Biochemist: The target is cellulose synthase from Caulobacteraceae, possibly a single domain of it.

Target sequence: MLKSLSSRTAAPEAAKVADAADLRYLAARQFSAQWRAVMLAMADELFENFSAQEAWGFYRQIGLRVSRSVALPPVKTLEELEASLNVVLAEMDWGYVSLSLADSAIAIRHRAYPGQYLEDASGHWRRAFCALLEGVYTVWLQSQGGRPEMTATHREGASDDVLEFSYGL

Starting minibinder: MKEKIREAFKKRYLEEFPDEEEYFNKELDKIFEEKESKGESLEQAILKSLEGYDAFMWLNEDGEAKMLKARR

A model of the two together, with the target as the first chain:
């Protein structure tokens, strides 16, 4: 009687710990080289030559416009909403989001935004993307039947790497 | 007005949690008394009370209460 040697189970290999420098190199390639310089320069131009309110308002309006082209299914739970948002965000390479309840609002934590690991000494690109996401999350969450007064508002968090918003009244 | 809002939130809440009417009524009575003295909107006061039930609720433009349950 022949017993198969294929019945032996090999021990799983230890998970490889990614080097931070390798991760930065790979992450930099997610921001399209075709558009990177233009997007960074536009953020610098707007925030250096217009008021902060005007520049923020411009990017927020772009966010409102971009998000209207995406339809989200109606959902019953924050988990379902988070999953739907993450499908759309992943298709756009815009990172990912987690949702929770805090302070009578939906707390929105956005991670891995495009260009997060690039040189952004002024911080203008991060600020532009925060403004853009403010518009995006306003439209997307309103799509679940919200009133026009319910908006997403950017909140400064503990880390520059996590973009935080509060959706509600 | 306030009673209409109360009934809208109660209706939607009991669709999800049908066995909790008495508890919900007691919580709303506390919210009405406490939040009127603090000047908060009734909608925001109800939202704060419902954080313990892991739910986000709001009124839509038609005056209907909507809900998103938090993951648990």
């Amino acid at each position: 009687m022949l017993k198969s040697l294929s019945s032996r189970t090999a021990a799983p290999e230890a998970a490889k710990v990614a080097d931070a420098a390798d991760l930065r190199y790979l992450a930099a390639r997610q921001f399209s080289a075709q558009w990177r310089a233009v997007m960074l320069a536009m953020a610098d131009e707007l925030f250096e030559n217009f008021s902060a309110q005007e520049a923020w308002g411009f990017y927020r309006q772009i966010g409102l416009r971009v998000s209207r082209s995406v339809a989200l299914p109606p959902v019953k739970t924050l988990e379902e909403l988070e999953a739907s948002l993450n499908v759309v965000l992943a298709e756009m390479d815009w990172g990912y989001v987690s949702l929770s309840l805090a302070d009578s609002a939906i707390a929105i934590r956005h991670r891995a935004y495009p260009g997060q690991y690039l040189e952004d000494a002024s911080g203008h690109w991060r600020r532009a993307f925060c403004a853009l996401l403010e518009g995006v999350y306003t439209v997307w969450l309103q799509s679940q039947g919200g009133r026009p007064e319910m908006t997403a508002t950017h909140r400064e968090g503990a880390s520059d790497d996590v973009l935080e918003f509060s959706y509600g009244l | 007005m306030k009673e209409k809002i109360r009934e809208a939130f109660k209706k939607r809440y009991l669709e999800e949690f049908p066995d909790e009417e008495e508890y919900f009524n007691k919580e709303l009575d506390k919210i009405f008394e406490e939040k009127e003295s603090k000047g908060e909107s009734l909608e925001q006061a109800i939202l704060k009370s419902l954080e313990g039930y892991d739910a986000f609720m709001w009124l839509n433009e038609d005056g209907e209460a909507k809900m998103l349950k938090a993951r648990r």

Structural biologist: All the structures and binding effects here are computed estimates, which only experiments could confirm.

Biochemist: What happens when Met67Glu and Leu68Ala are made together in the binder's third strand?

Structural biologist: The pair ranks worse, so we keep the starting design as the parent sequence. Leu68 lies against the target's Val75, Lys76, Thr77 and Leu78, while Met67 only grazes Lys76. The variant has no reliable docked position. Shrinking leucine to alanine plausibly removes useful packing, but the new negative charge could also contribute.

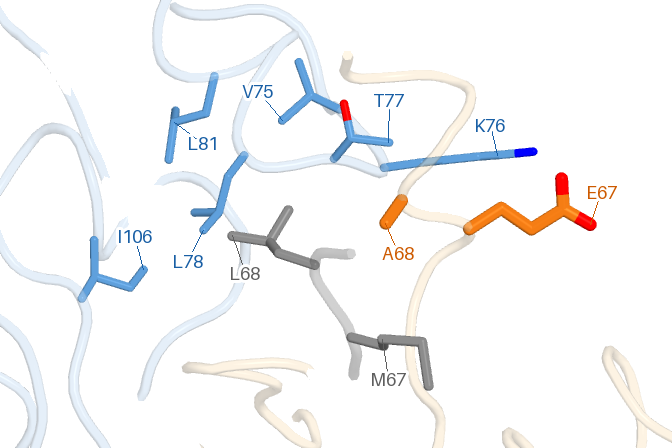
Leu68Ala and Met67Glu are overlaid on the parent's pose near target Val75 to Leu78, with old side chains gray, new ones orange and target residues blue. Here and below, any dashes link polar atoms that lie close in one sampled model; the text goes by what most predictions agree on, which may be fewer bonds.

Biochemist: And Trp58His, in the second strand?

Structural biologist: That is predicted to impair binding and is dropped. The tryptophan rests on the target's Gln144, Gly145 and Met150 and hydrogen-bonds to the Gly145 backbone. With histidine, the binder cannot be placed with confidence. A smaller, more polar ring probably covers this patch poorly.

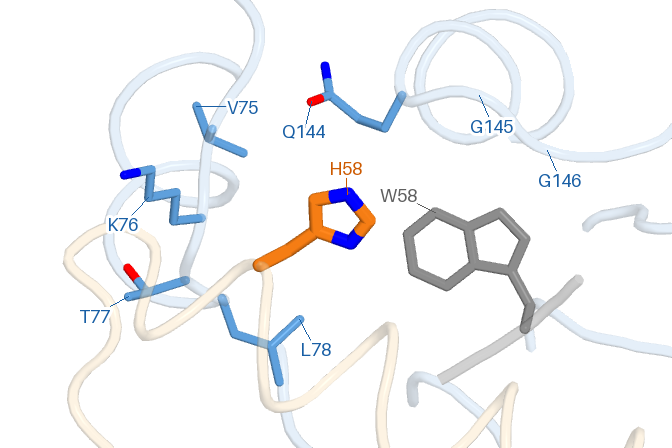
Trp58His is overlaid on the parent's pose beside target Gln144, Gly145 and Gly146.

Biochemist: What about Leu47Ile, in the first strand?

Structural biologist: It ranks better and joins the parent sequence. Both side chains touch the target's Ser104, so the contacts offer no explanation. Isoleucine branches close to the backbone and generally suits strands, which may be the advantage.

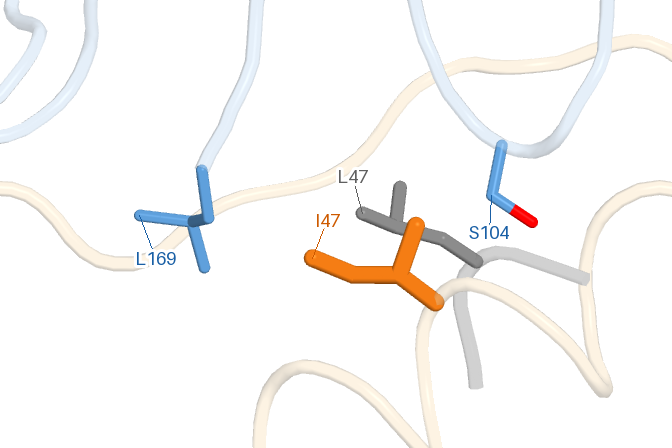
Leu47Ile is shown with target Ser104 and Leu169.

Biochemist: How does Lys69Phe fare in the third strand?

Structural biologist: Predicted affinity is higher, and we carry it forward. Position 69 keeps its backbone hydrogen bonds to the backbone of target Lys76 and Leu78, and the ring adds packing against Lys76 and Thr77. Removing a positive charge beside Lys76 may also help.

The binder shifts as well. Its Glu16 gains a salt bridge to Lys76, and its Gln44 hydrogen-bonds to the Ser104 backbone and touches Gly168. Meanwhile, its Glu43 leaves Leu169, Ile47 leaves Ser104, and Glu51 loses a hydrogen bond to Asp103. The benefit may therefore extend beyond the ring itself.

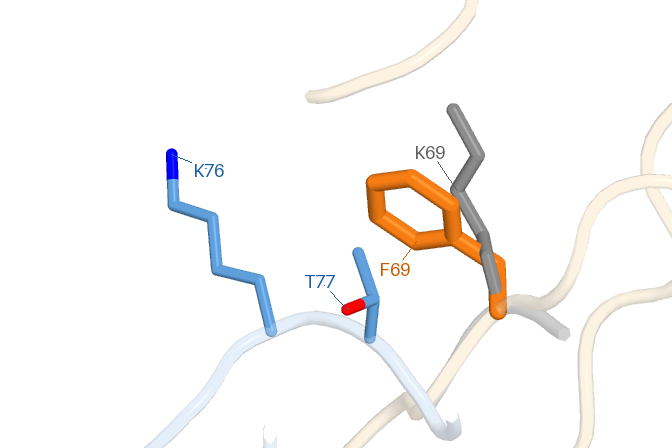
Lys69Phe is shown with target Lys76 and Thr77.

Biochemist: The next step is Phe56Trp, in the second strand. What does it do?

Structural biologist: It is expected to hurt badly, so Phe56 stays. Phenylalanine sits on a hydrophobic patch formed by the target's Leu101, Ala105, Ile106 and Met150. Tryptophan reaches Tyr167 and hydrogen-bonds to the Ser104 backbone, but loses Ala105, while binder Gln44 loses Gly168. I infer that the larger ring fits less well despite its new contacts.

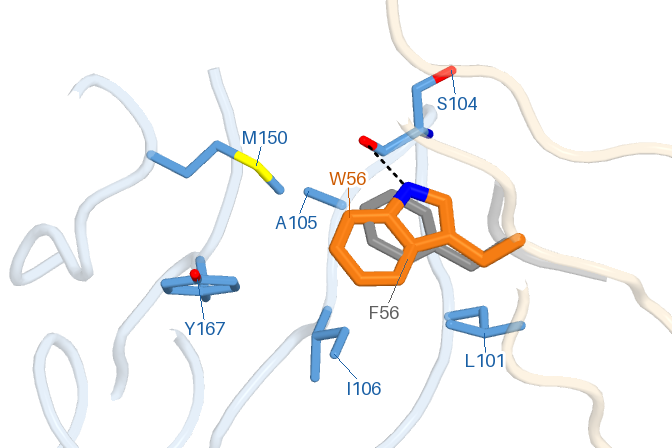
Phe56Trp is shown among target Leu101, Ser104, Ala105, Ile106, Met150 and Tyr167.

Biochemist: What comes of Ser49Glu, in the first strand?

Structural biologist: It ranks far worse and is discarded. Ser49 has no lasting contact with the target, yet the glutamate variant yields no dependable binding arrangement. No lost side-chain contact accounts for that; the longer, charged residue might disturb the binder's own fold.

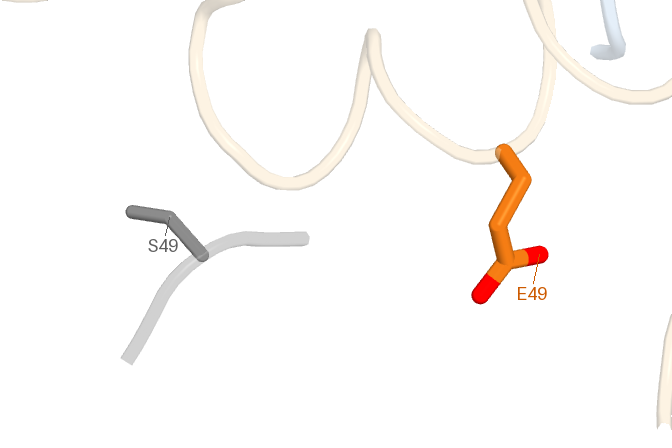
Ser49Glu is overlaid on the parent's pose, with no target residue close enough to be drawn.

Biochemist: And Gln44Trp, in the loop before that strand?

Structural biologist: Predicted affinity is much lower, so we retain glutamine. It hydrogen-bonds to the backbone of target Ser104 and Leu169 and lies against Gly168 and Leu169. Tryptophan touches Ser104 and Leu169 without those bonds, and binder Phe56 loses Ala105. New packing by binder Glu16 on Lys76 and Trp58 on Gly146 apparently cannot compensate. A slender amide seems better suited to this exposed backbone.

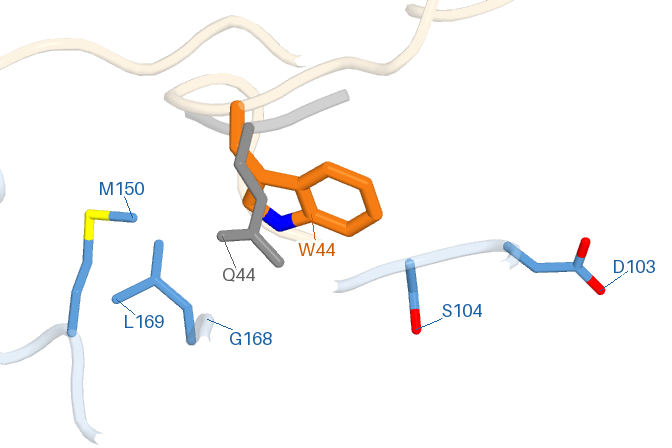
Gln44Trp is shown with target Asp103, Ser104, Met150, Gly168 and Leu169.

Biochemist: What if Glu16Trp in the first helix is combined with the loop changes Glu40Gln and Gln44Met?

Structural biologist: The combination is far inferior by the score and is set aside. Trp16 touches target Lys76 but cannot form glutamate's salt bridge. Met44 lies against Met150, Gly168 and Leu169 but lacks glutamine's hydrogen bonds, and binder Phe56 loses Met150. Position 40 stays clear of the target. Trading polar interactions for packing may be the problem, though no single change can be blamed.

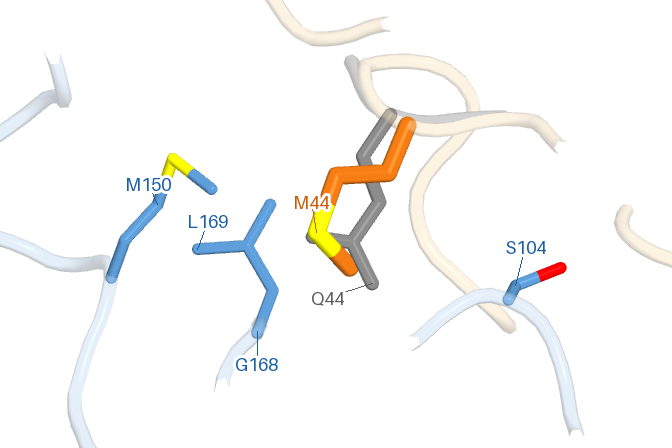
Gln44Met is shown with target Ser104, Met150, Gly168 and Leu169.

Biochemist: How about Leu28Ile in the second helix, Lys48Ile in the first strand and Asn60Asp in the second strand?

Structural biologist: Together they are predicted to improve binding, and all enter the parent sequence. Positions 28 and 48 make no persistent target contact before or after. Asn60 brushes the target's Gly145 and Arg147, and aspartate also brushes Gly146; its negative charge could suit the nearby arginine.

Elsewhere, binder Ala45 gains a backbone hydrogen bond to Ser104, and Ile47 and Ala70 settle against Leu101. The Glu16 salt bridge disappears, as do Gln44's bond to Ser104 and its contact with Gly168. The credit belongs to the set as a whole.

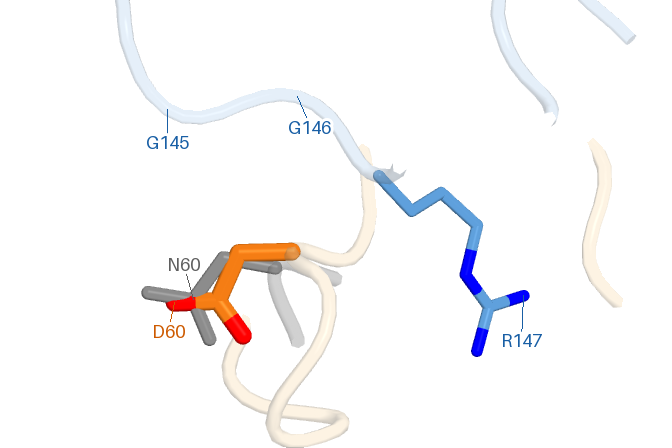
Asn60Asp is shown with target Gly145, Gly146 and Arg147.

Biochemist: What about Ile47Met in the first strand, with Asp54Glu and Leu59Gln in the second?

Structural biologist: That step ranks far worse and is not kept. In the parent sequence, Ile47 rests on target Leu101, Asp54 skims the same residue, and Leu59 skims Arg147 and Met150. The variant's placement is too uncertain to read new contacts. Replacing isoleucine and leucine with more flexible residues might loosen the strands, but the effects cannot be separated.

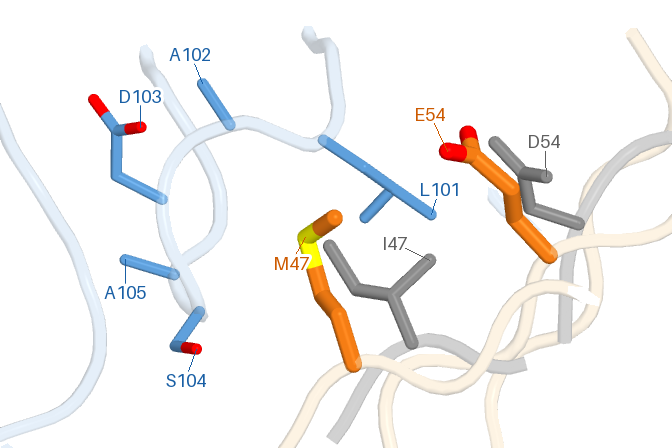
Ile47Met and Asp54Glu are shown near target Leu101 through Ala105.

Biochemist: What does adding a hydroxyl through Phe69Tyr do?

Structural biologist: It is predicted to impair binding severely, so phenylalanine remains. The backbone bonds to target Lys76 and Leu78 survive, and tyrosine touches Thr77. Binder Ile47 gains contact with Ser104, while binder Lys35 loses its hydrogen bond to that serine. These differences hardly explain so large a drop, although the hydroxyl may be awkward to accommodate.

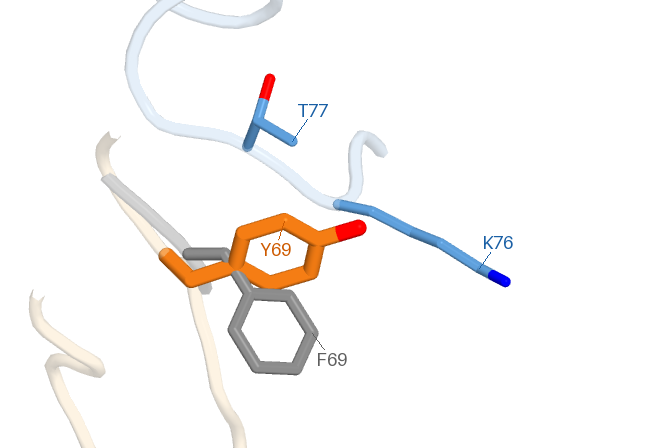
Phe69Tyr is shown with target Lys76 and Thr77.

Biochemist: And Lys35Arg, in the second helix?

Structural biologist: It ranks about the same, and we stay with lysine. Both residues hydrogen-bond to the target's Ser104, so either long, positively charged donor seems adequate.

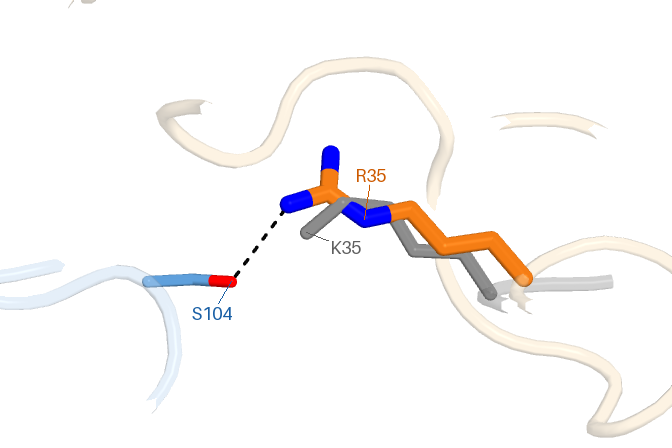
Lys35Arg is shown with target Ser104.

Biochemist: What happens if the loop residue is shortened with Gln44Asn?

Structural biologist: That is expected to hurt, and the parent sequence stands. Glutamine now lies against target Ser104, whereas asparagine touches Leu169. Binder Ile47 picks up Ser104, but Lys35 and Ala45 lose their hydrogen bonds to it. Since the amide is preserved, glutamine's length probably matters for positioning this loop.

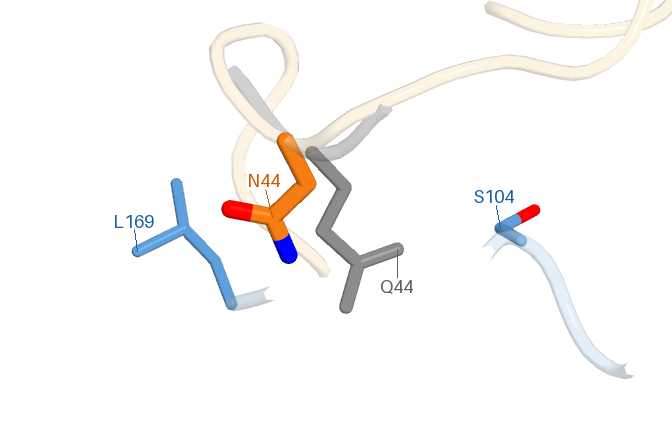
Gln44Asn is shown with target Ser104 and Leu169.

Biochemist: How does Trp58Arg compare?

Structural biologist: It ranks far worse and is rejected. Trp58 covers the target's Gln144 and Met150, and with arginine no convincing complex emerges. As with histidine, a more polar residue seems a poor replacement, and a positive charge near target Arg147 could add to the cost.

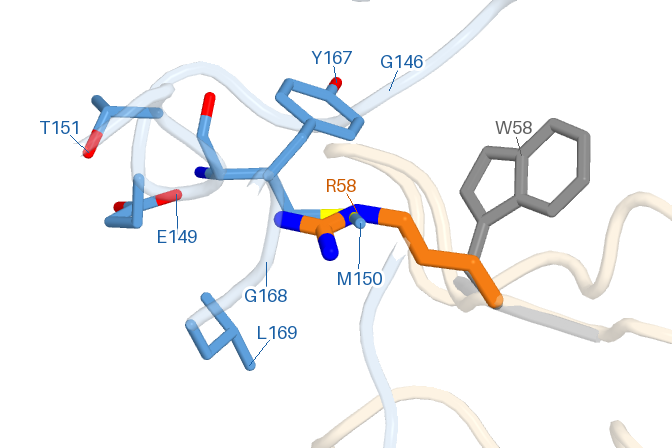
Trp58Arg is overlaid on the parent's pose near target Gly146, Met150, Tyr167 and Leu169.

Biochemist: And its neighbor, with Leu59Phe?

Structural biologist: Predicted affinity is lower, so leucine stays. Leu59 only lightly contacts target Arg147 and Met150, while phenylalanine lies firmly against Arg147. Binder Asp60 also gains Gly145, and Ile47 gains Ser104. However, Lys35 and Ala45 again lose their hydrogen bonds to Ser104, suggesting that the added bulk comes at the expense of another part of the interface.

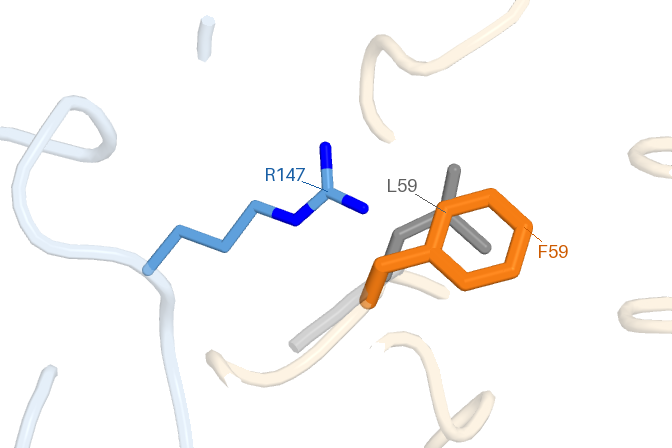
Leu59Phe is shown with target Arg147.

Biochemist: What about Glu43Met in the loop together with Trp58Phe?

Structural biologist: The pair is superior by the score and becomes part of the parent sequence. Met43 packs against target Arg147 in place of glutamate's salt bridge. Phe58 keeps Gln144 and Met150 and adds Gly146. Binder Leu59 now rests on Arg147 and forms a backbone-to-backbone hydrogen bond with it, although Leu68 loses Thr77. A compact, nonpolar ring may let the strand approach more closely, but neither change is tested alone.

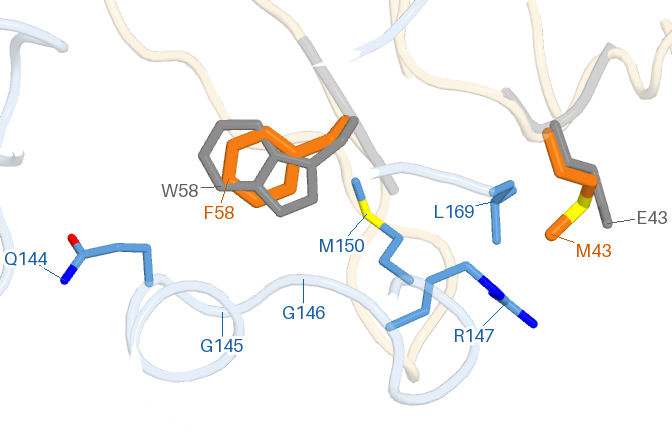
Trp58Phe and Glu43Met are shown with target Gln144 through Arg147, Met150 and Leu169.

Biochemist: And Glu61Ile, in the loop after the second strand?

Structural biologist: Predicted binding is essentially unchanged, so Glu61 stays. Glutamate grazes the target's Gly145, Arg147 and Pro148, while isoleucine sits against Pro148. That extra packing brings no evident benefit.

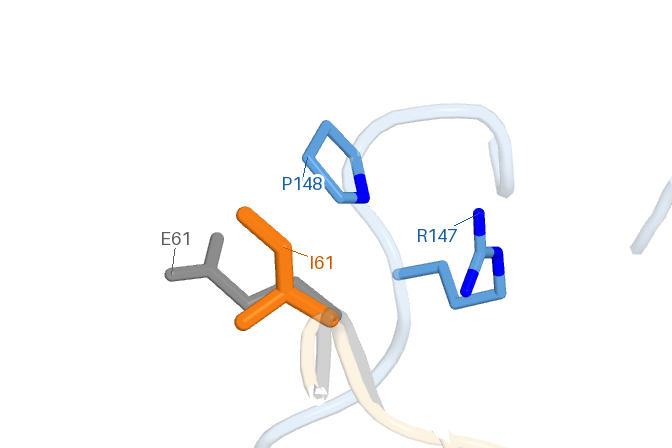
Glu61Ile is shown with target Arg147 and Pro148.

Biochemist: Which design comes out best overall?

Structural biologist: The one carrying Leu28Ile, Glu43Met, Leu47Ile, Lys48Ile, Trp58Phe, Asn60Asp and Lys69Phe. It ranks far better than the start, and its interface is predicted with confidence.

Final sequence: MKEKIREAFKKRYLEEFPDEEEYFNKEIDKIFEEKESKGESLMQAIIISLEGYDAFMFLDEDGEAKMLFARR

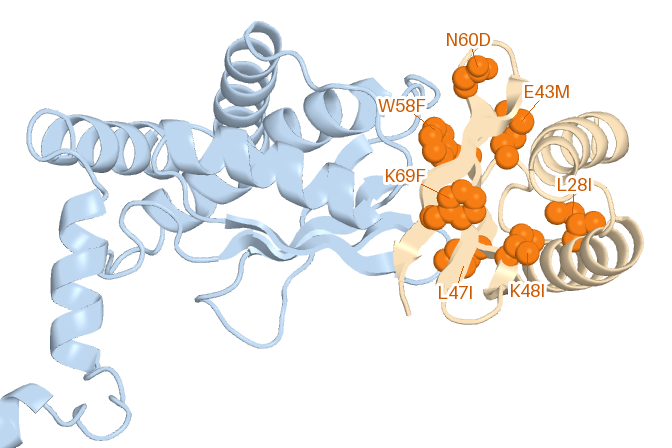
The final complex is shown with the target pale blue, the binder pale orange and side chains that differ from the start as orange spheres.

Biochemist: So what does this target want from a binder?

Structural biologist: The predictions favor well-fitted hydrophobic side chains supported by backbone hydrogen bonds. Binder Phe56 covers the target's Leu101, Ala105 and Ile106, with Ile47 and Ala70 also meeting Leu101. Position 58 favors a nonpolar aromatic ring against Gln144 and Met150. Leu68 packs against Val75 and Lys76, while the backbone of Phe69 pairs with Lys76 and Leu78, and that of Arg71 bonds to Glu79.

Around target Ser104, they favor lysine or arginine at binder position 35, glutamine at 44 and a backbone bond from Ala45. Target Arg147 is met by Met43 and the backbone of Leu59 and Asp60, though those substitutions at 43 and 60 are supported only in combinations.

They argue against tryptophan at 44 or 56, asparagine at 44, glutamate at 49, histidine or arginine at 58, phenylalanine at 59, tyrosine at 69, and Met67Glu paired with Leu68Ala. Extra bulk looks especially unpromising when it disturbs the fit at Leu101 to Ile106 or the hydrogen bonds to Ser104.